Reading an interface edit by edit: a nanobody against ribosome silencing factor

The target is bacterial ribosome silencing factor, a protein that keeps the two ribosomal subunits from joining. The binder is a nanobody, a single antibody domain that usually grips its target with three loops, CDR1, CDR2 and CDR3. All structures here are models, and whether an edit helps, hurts or leaves binding alone was judged by computation, not at the bench.

Target sequence: MTDLSLQPYIDSIVSLLDEKKVEDIRTYFVAETSWMTDYVIVSTIKNSVHAKSVLVQLEQFFHKMDKSDVVYSHPRVTGDPNSGWIILDANSVVVHCLDDDSRNFYNIDALFEKQGNVHYF
Starting nanobody: QVQLQESGGGLVQAGGSLRLSCAASGTIDFVLAEGWYRQAPGKEREFVAAIRMRGRIKYADSVKGRFTISRDNAKNTVYLQMNSLKPEDTAVYYCAVWTFFALTEDDPDYWGQGTQVTVSS

In silico complex, binder last:
Amino acid sequence: MTDLSLQPYIDSIVSLLDEKKVEDIRTYFVAETSWMTDYVIVSTIKNSVHAKSVLVQLEQFFHKMDKSDVVYSHPRVTGDPNSGWIILDANSVVVHCLDDDSRNFYNIDALFEKQGNVHYF
Amino acid sequence: QVQLQESGGGLVQAGGSLRLSCAASGTIDFVLAEGWYRQAPGKEREFVAAIRMRGRIKYADSVKGRFTISRDNAKNTVYLQMNSLKPEDTAVYYCAVWTFFALTEDDPDYWGQGTQVTVSS
């Protein structure tokens, strides 16, 4: 069963990514098959300058959150904008922003498609 | 090559306690979770416990309430505190690491070499 308490929140993150011209935004609800998180968002950034801008906007978005038990206001960031792949881990939501080459090479959408429902933007 | 090394195994009487530690020989990128499996003689390897870098923890039903998983972020070390040990806890215990490419407890990306735990009656 989809966790409707987070869906409006996910929609807001997708809208933010879209406003920042992030491409091929896909949302996977994985809570029924994974204990590790509820939502995975995968999106394509253009270059390191774009990645840095998106990271700032995402961090600001999460910092506005008052809920600390489900979605962290200070997500753990792994990867590096200069490497073409960043992951923001906010516990129940994980956001991947990566360049097209990395997205295709690792084929990470296939992994998440096995685990959950797909929502394209 | 990064290697995971367990320590803290040994022989203990039923009802006793042991604390296992796991350390990596280098840096593992994109770590999502860390945890423990065990394998008793003649049995399949089974999940014991796992912890997200932040937040969520999962235990196998057979150890819940007796085992506690934790990590020290400063030392980058994961621990398994095993209390009220029973002879059926006798096994080789393996450290395991999941990266952001794994979403279930069934798919660790890295394995340790194992440490023997023997619980005498």

Residues are numbered sequentially along each chain. The modelled site on the target mixes greasy and charged surface. Trp85, Ile87 and Val94 lie on strands, with Ile108, Leu111 and Phe112 on a neighbouring helix. A loop presents Trp35, Met36 and Asp38, while Arg76, Asp89 and Asn91 add charge and polarity. In the starting model, binder CDR1 places Phe30 near Trp85 and Ile87, CDR2 reaches Trp35 and both aspartates with its arginines, and CDR3 lays Phe100, Phe101 and Leu103 along the strands and helix.

1. The first candidate carries three edits: phenylalanine 30 to glycine in CDR1, and arginine 54 to glycine and isoleucine 57 to threonine in CDR2. The predicted effect is strongly negative, so the starting design remains the best design so far. Before the edits, Phe30 lies against the target's Thr78, Gly79, Trp85 and Ile87, Arg54 contacts Tyr72 and Arg76 and hydrogen-bonds to the backbone of His74, and Ile57 only grazes Trp35. The new complex has no reliable model, so its contacts cannot be read. Losing two large side chains at once may cost too much contact, but the edits cannot be separated.

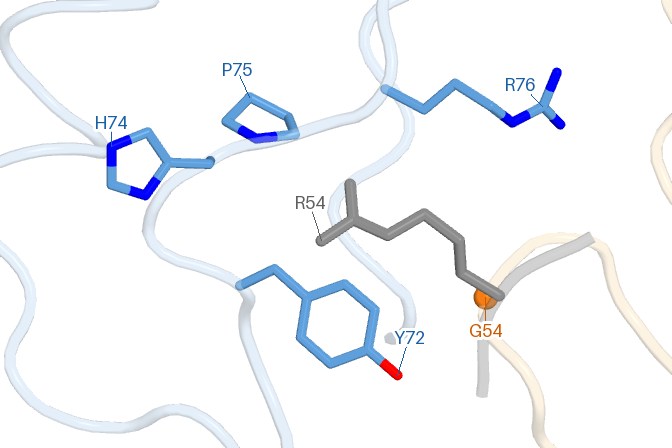
Arginine 54 to glycine, with the old side chain gray, the new residue orange and target residues Tyr72, His74, Pro75 and Arg76 blue, the variant being laid onto the earlier design's pose. Here and below, any dashes link polar atoms that lie close in one sampled model; the discussion ignores those that don't recur across predictions.

2. The next candidate combines leucine 32 to asparagine in CDR1, arginine 54 to glycine in CDR2 and phenylalanine 100 to tyrosine in CDR3. Predicted binding is improved, and this becomes the best design so far. Tyr100 keeps the contacts Phe100 had with the target's Thr78, Ile87, Asp89 and Val94, and adds a hydrogen bond to Asp89. Leu32 had sat on Met36; Asn32 makes only light contact with Met36 and Asp89. Gly54 gives up the arginine's side-chain contacts but forms a backbone hydrogen bond to Tyr72. Tyrosine's added polar group probably suits Asp89, though the three edits share the credit.

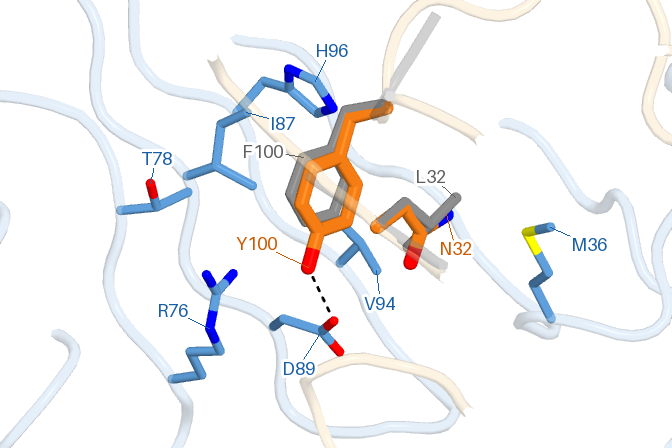
Phenylalanine 100 to tyrosine and leucine 32 to asparagine, shown with target residues Met36, Arg76, Thr78, Ile87, Asp89, Val94 and His96.

3. Here the edits are phenylalanine 30 to tyrosine in CDR1 and lysine 58 to glycine at the end of CDR2. The predicted effect is negative, and by a large margin; the best design so far is kept. Tyr30 touches the target's Thr78 and Gly79 instead of Trp85 and Ile87. Lys58 had rested on Trp35, which Gly58 hardly reaches. Glycine has no side chain to cover that tryptophan, a likely part of the loss. Yet binder Arg56 gains a salt bridge with Asp38, so the contacts do not fully explain so large a drop.

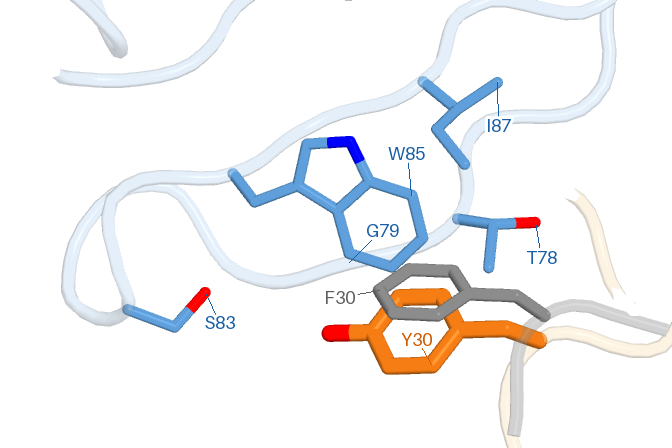
Phenylalanine 30 to tyrosine, shown with target residues Thr78, Gly79, Ser83, Trp85 and Ile87.

4. This candidate has asparagine 32 to leucine in CDR1 and tyrosine 100 to phenylalanine in CDR3, returning both positions to their starting residues while Gly54 stays. Predicted binding is reduced, and the best design so far stands. Leu32 again sits on the target's Met36, and Phe100 keeps its greasy neighbours and adds His96, but the hydrogen bond to Asp89 is gone. Arg52 and Arg56 also lose hydrogen bonds to Asn91, although Arg56 regains its salt bridge with Asp38. The lost polar contacts are a plausible cause. The result supports Asn32 and Tyr100 as a pair, without dividing the benefit between them.

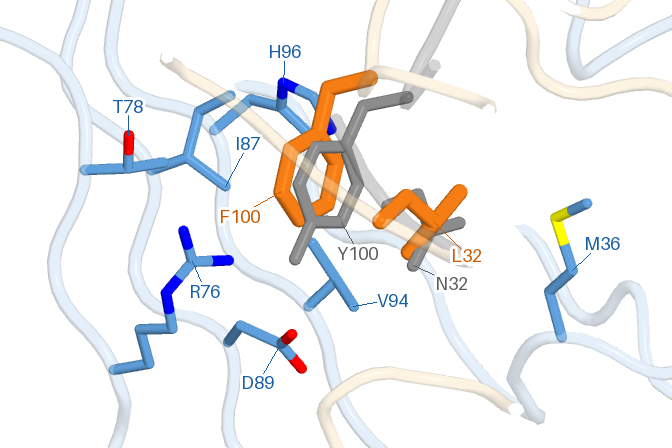
Tyrosine 100 to phenylalanine and asparagine 32 to leucine, shown with target residues Met36, Arg76, Thr78, Ile87, Asp89, Val94 and His96.

5. Two edits come next: phenylalanine 30 to leucine in CDR1 and leucine 103 to histidine in CDR3. Predicted binding is essentially unchanged, and the best design so far is retained. Leu30 still reaches the target's Trp85, touching Thr78 where Phe30 had touched Ile87. Leu103 had made a backbone hydrogen bond to Gln115; His103 has only light contact with Tyr106, Asn107 and Leu111. Elsewhere, Arg56 gains a salt bridge with Asp38 but loses its hydrogen bond to Asn91. These gains and losses may roughly cancel.

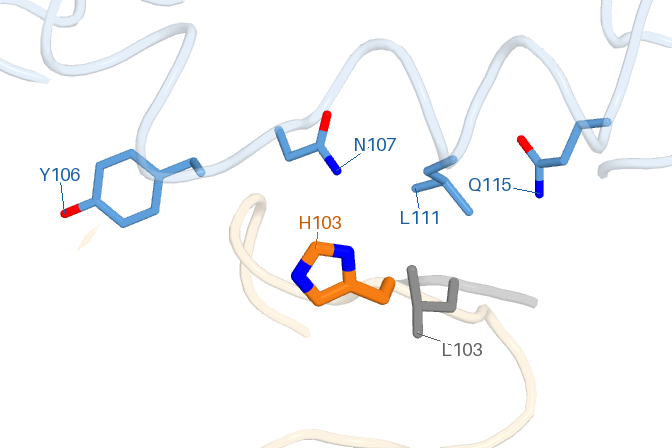
Leucine 103 to histidine, shown with target residues Tyr106, Asn107, Leu111 and Gln115.

6. Both edits in this candidate fall in CDR2: arginine 52 to threonine and glycine 54 to serine. The predicted effect is positive, and the pair is carried forward in a new best design so far. Arg52 had a salt bridge with the target's Asp89 and hydrogen bonds to Met36 and Asn91. Thr52 gives these up but still covers Trp35 and Met36. Ser54 keeps the backbone hydrogen bond to Tyr72 and adds contact and a hydrogen bond with Asn91, while Arg56 regains its salt bridge with Asp38. Serine's small polar side chain seems to suit Asn91, but the contacts do not show why losing Arg52's charge is tolerated.

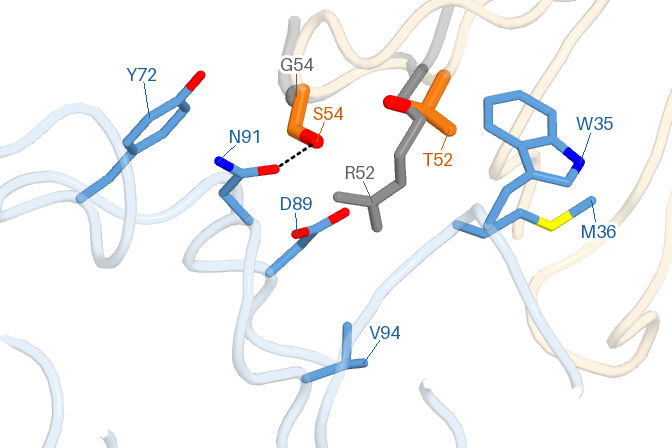
Arginine 52 to threonine and glycine 54 to serine, shown with target residues Trp35, Met36, Tyr72, Asp89, Asn91 and Val94.

7. The edits now are alanine 50 to tyrosine in CDR2 and leucine 103 to isoleucine in CDR3. Predicted binding is sharply reduced, so the best design so far does not change. Tyr50 still meets the target's Trp35, as Ala50 did. Ile103 keeps Phe112 and Gln115 and adds Thr33 and Leu111, but loses the backbone hydrogen bond to Ser34. Nearby, Thr52 loses Trp35 and Met36, and Ser54 loses its backbone bond to Tyr72. Tyrosine is far bulkier than alanine and may crowd CDR2 off its place, though the isoleucine could contribute.

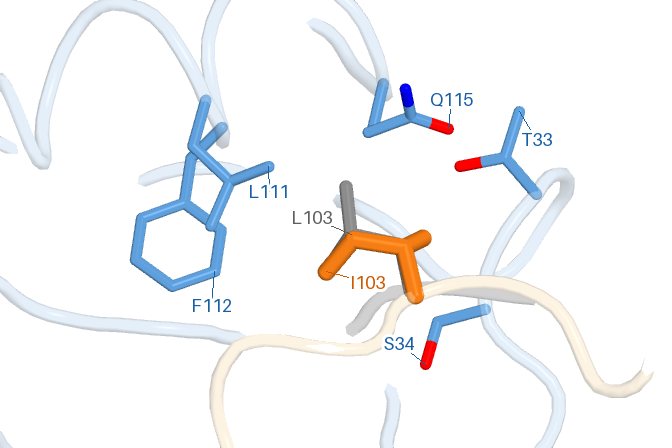
Leucine 103 to isoleucine, shown with target residues Thr33, Ser34, Leu111, Phe112 and Gln115.

8. This candidate changes phenylalanine 30 to leucine in CDR1, and threonine 52 to tyrosine and serine 54 to aspartate in CDR2. The predicted effect is severely negative, and the best design so far remains in place. Previously, Phe30 covers the target's Gly79, Trp85 and Ile87, Thr52 lies on Trp35 and Met36, and Ser54 bonds to Tyr72 and Asn91. No trustworthy model of the new complex emerges, so there are no new contacts to compare. Leu30 was tolerated in an earlier pair, which points suspicion towards the CDR2 edits without settling the matter.

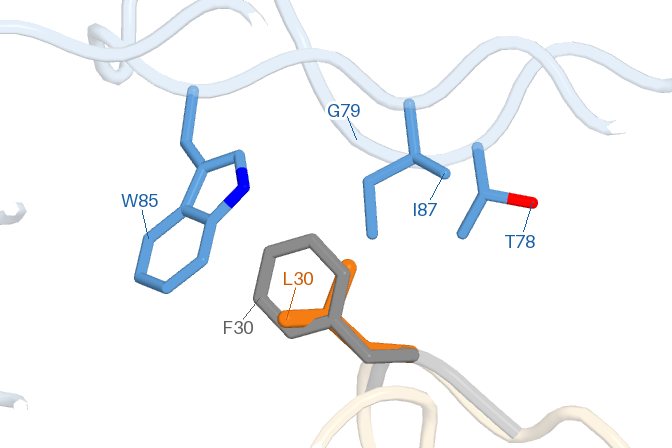
Phenylalanine 30 to leucine, shown with target residues Thr78, Gly79, Trp85 and Ile87.

9. Valine 31 to tyrosine in CDR1 is joined by leucine 103 to tyrosine in CDR3. Predicted binding is reduced, and the best design so far holds. Tyr31 preserves the backbone hydrogen bond to the target's Arg76. Tyr103 likewise keeps the backbone bond to Ser34 and the contact with Phe112, exchanging Gln115 for Thr37 and Val40. Nothing in these contacts accounts for the decline.

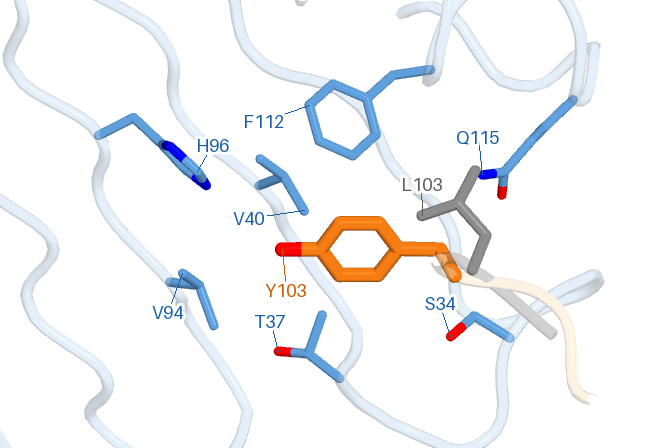
Leucine 103 to tyrosine, shown with target residues Ser34, Thr37, Val40, Val94, His96, Phe112 and Gln115.

10. Three edits appear together: asparagine 32 to phenylalanine in CDR1, and methionine 53 to threonine and serine 54 to isoleucine in CDR2. The predicted effect is negative, leaving the best design so far as it was. Phe32 gains firm contact with the target's Trp35 and Met36, and Thr53 adds a hydrogen bond to Arg76, which Met53 had only touched. Ile54 spreads over Tyr72, Arg76, Asp89 and Asn91 but loses serine's hydrogen bonds to Tyr72 and Asn91. Val31 and Tyr100 also lose hydrogen bonds to Arg76. More greasy contact probably does not repay the polar contacts lost.

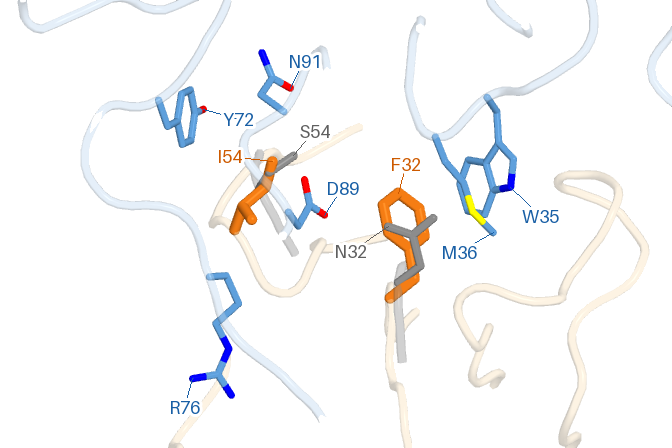
Serine 54 to isoleucine and asparagine 32 to phenylalanine, shown with target residues Trp35, Met36, Tyr72, Arg76, Asp89 and Asn91.

11. The edits are serine 54 to aspartate in CDR2 and leucine 103 to glycine in CDR3. Predicted binding is much reduced, and the best design so far is not replaced. Asp54 keeps the backbone bond to the target's Tyr72 but loses the hydrogen bond to Asn91 and brings a negative charge close to Asp89. Gly103 gives up the backbone bond to Ser34 and the contact with Phe112, only brushing Leu111 and Gln115. Repulsion between like charges and the missing leucine side chain are both likely causes, and their shares are unknown.

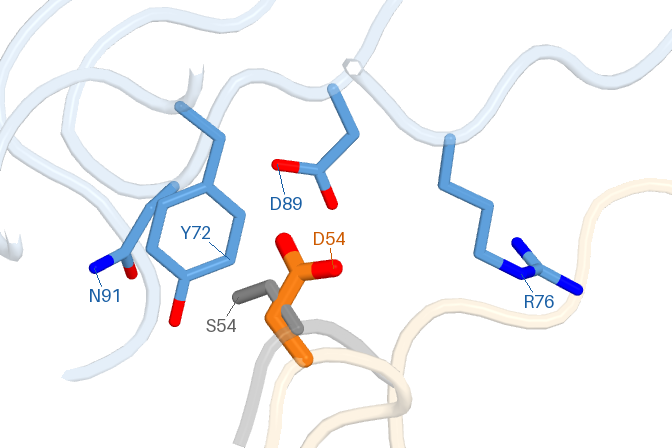
Serine 54 to aspartate, shown with target residues Tyr72, Arg76, Asp89 and Asn91.

12. Methionine 53 to phenylalanine in CDR2 is paired with phenylalanine 101 to leucine in CDR3. Predicted binding is improved, and the candidate becomes the best design so far. Phe53 rests on the target's Arg76 just as Met53 did, and Leu101 touches the same Trp85, Ile108 and Leu111 as Phe101. Both edits swap one greasy side chain for another, and the contacts do not reveal the source of the gain.

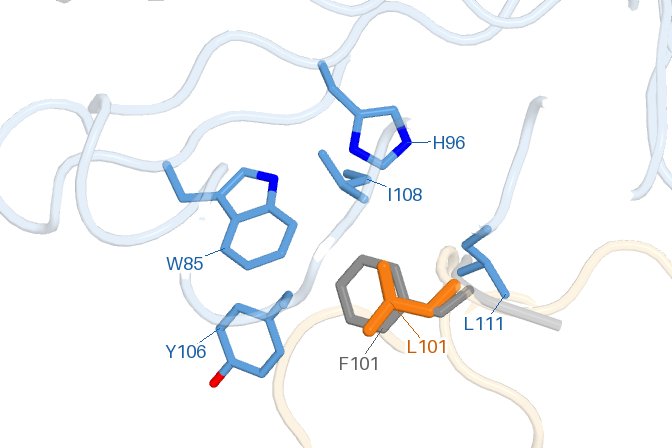
Phenylalanine 101 to leucine, shown with target residues Trp85, His96, Tyr106, Ile108 and Leu111.

13. Neighbouring CDR3 positions change in this candidate: leucine 103 to phenylalanine and threonine 104 to histidine. The predicted effect is negative, and the best design so far persists. Phe103 keeps the target's Val30, Phe112 and the backbone bond to Ser34, but loses Gln115. His104 has only slight contact with Thr33 and Gln115, fewer neighbours than Thr104 had. Binder Glu105 also loses its hydrogen bond to Trp35. Two larger side chains may disturb this stretch of the loop.

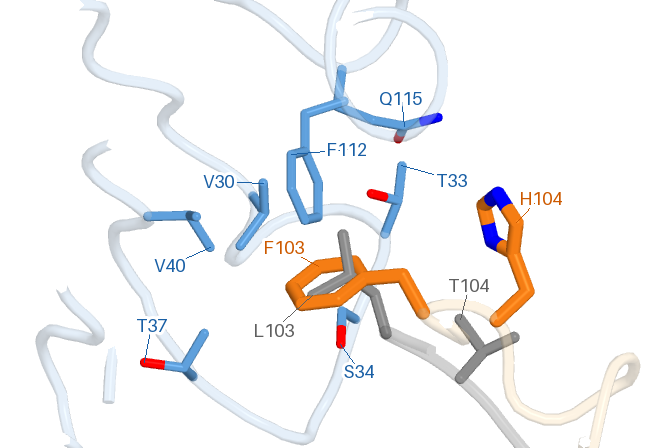
Leucine 103 to phenylalanine and threonine 104 to histidine, shown with target residues Val30, Thr33, Ser34, Thr37, Val40, Phe112 and Gln115.

14. This time phenylalanine 30 to arginine in CDR1 accompanies serine 54 to leucine in CDR2. Predicted binding is about the same, and the best design so far is kept. Arg30 retains all four of phenylalanine's target neighbours, Thr78, Gly79, Trp85 and Ile87, and adds hydrogen bonds to Ser83 and the backbone of Trp85. Leu54 loses the bonds to Tyr72 and Asn91 while touching Arg76, Asp89 and Asn91. The polar contacts gained at one position may offset those lost at the other.

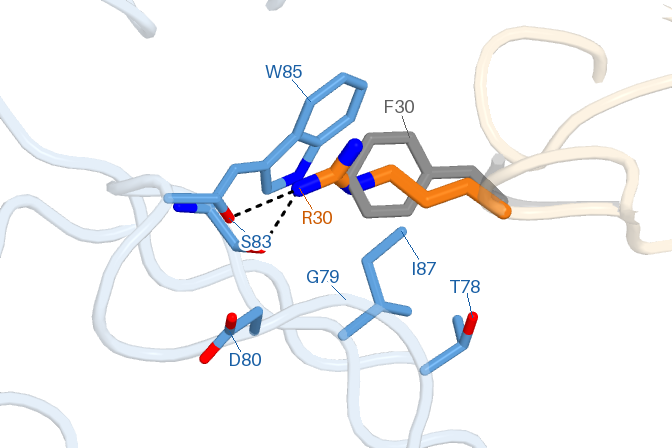
Phenylalanine 30 to arginine, shown with target residues Thr78, Gly79, Asp80, Ser83, Trp85 and Ile87.

15. Phenylalanine 30 to arginine is combined here with serine 54 to phenylalanine. The predicted effect is neutral, and the best design so far is unaltered. Arg30 again keeps its four neighbours and bonds to the target's Ser83 and the backbone of Trp85, with a further backbone hydrogen bond to Thr78. Phe54 covers Pro75, Arg76, Asp89, Ala90 and Asn91 but lacks serine's hydrogen bonds. A similar trade of polar contacts for greasy ones may explain the balance.

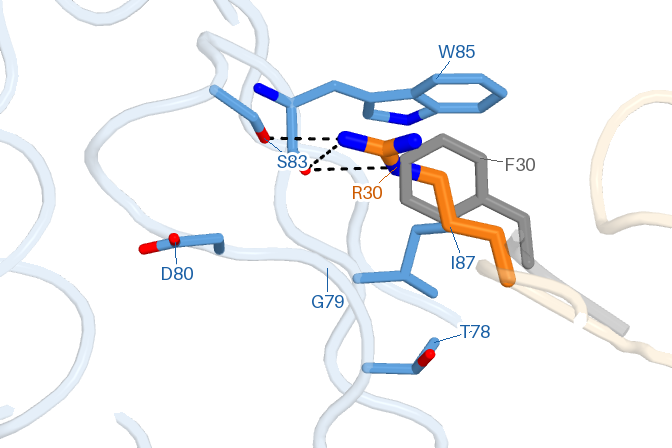
Phenylalanine 30 to arginine, here from the candidate that also has phenylalanine 54, shown with target residues Thr78, Gly79, Asp80, Ser83, Trp85 and Ile87.

The overall best is the candidate from paragraph 12, with predicted binding far better than the start. It differs by Asn32, Thr52, Phe53, Ser54, Tyr100 and Leu101.

Final nanobody: QVQLQESGGGLVQAGGSLRLSCAASGTIDFVNAEGWYRQAPGKEREFVAAITFSGRIKYADSVKGRFTISRDNAKNTVYLQMNSLKPEDTAVYYCAVWTYLALTEDDPDYWGQGTQVTVSS

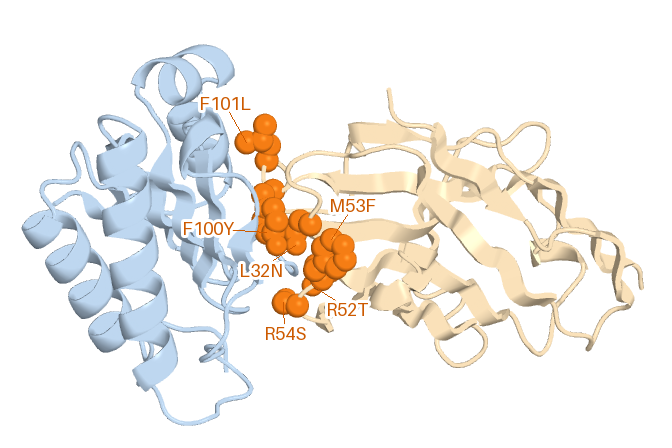
The whole final complex, with the target pale blue, the binder pale orange and the side chains that differ from the start as orange spheres.

What does this target want from a binder? The predictions favor a CDR3 that is greasy with one well-placed polar group. Tyr100 covers Thr78, Ile87 and Val94 while hydrogen-bonding to Asp89 and Arg76, and undoing it together with Asn32 lowers predicted binding. Leu101 suits Trp85, Ile108 and Leu111. At 103, leucine is the safest choice: histidine was neutral in a pair, while isoleucine, tyrosine, glycine and phenylalanine all came in weaker candidates, never alone.

In CDR2, the predictions favor small side chains at 50 and 52, beside Trp35, and serine at 54, near Asn91. Leucine or phenylalanine at 54 held level only alongside Arg30, and both candidates with aspartate there fell sharply, so a negative charge near Asp89 is best avoided. Phe53 belongs to the best design, though its contacts do not show why. Arg56, never edited, pairs with Asp38 and is sensible to keep, as is Lys58 over Trp35.

In CDR1, position 30 needs a side chain that covers Trp85 and its neighbours. Phenylalanine does this, and arginine looks like a workable alternative; glycine and tyrosine appeared only in much weaker combinations. Most edits were tested in company, so these are leads to test one at a time, not settled rules.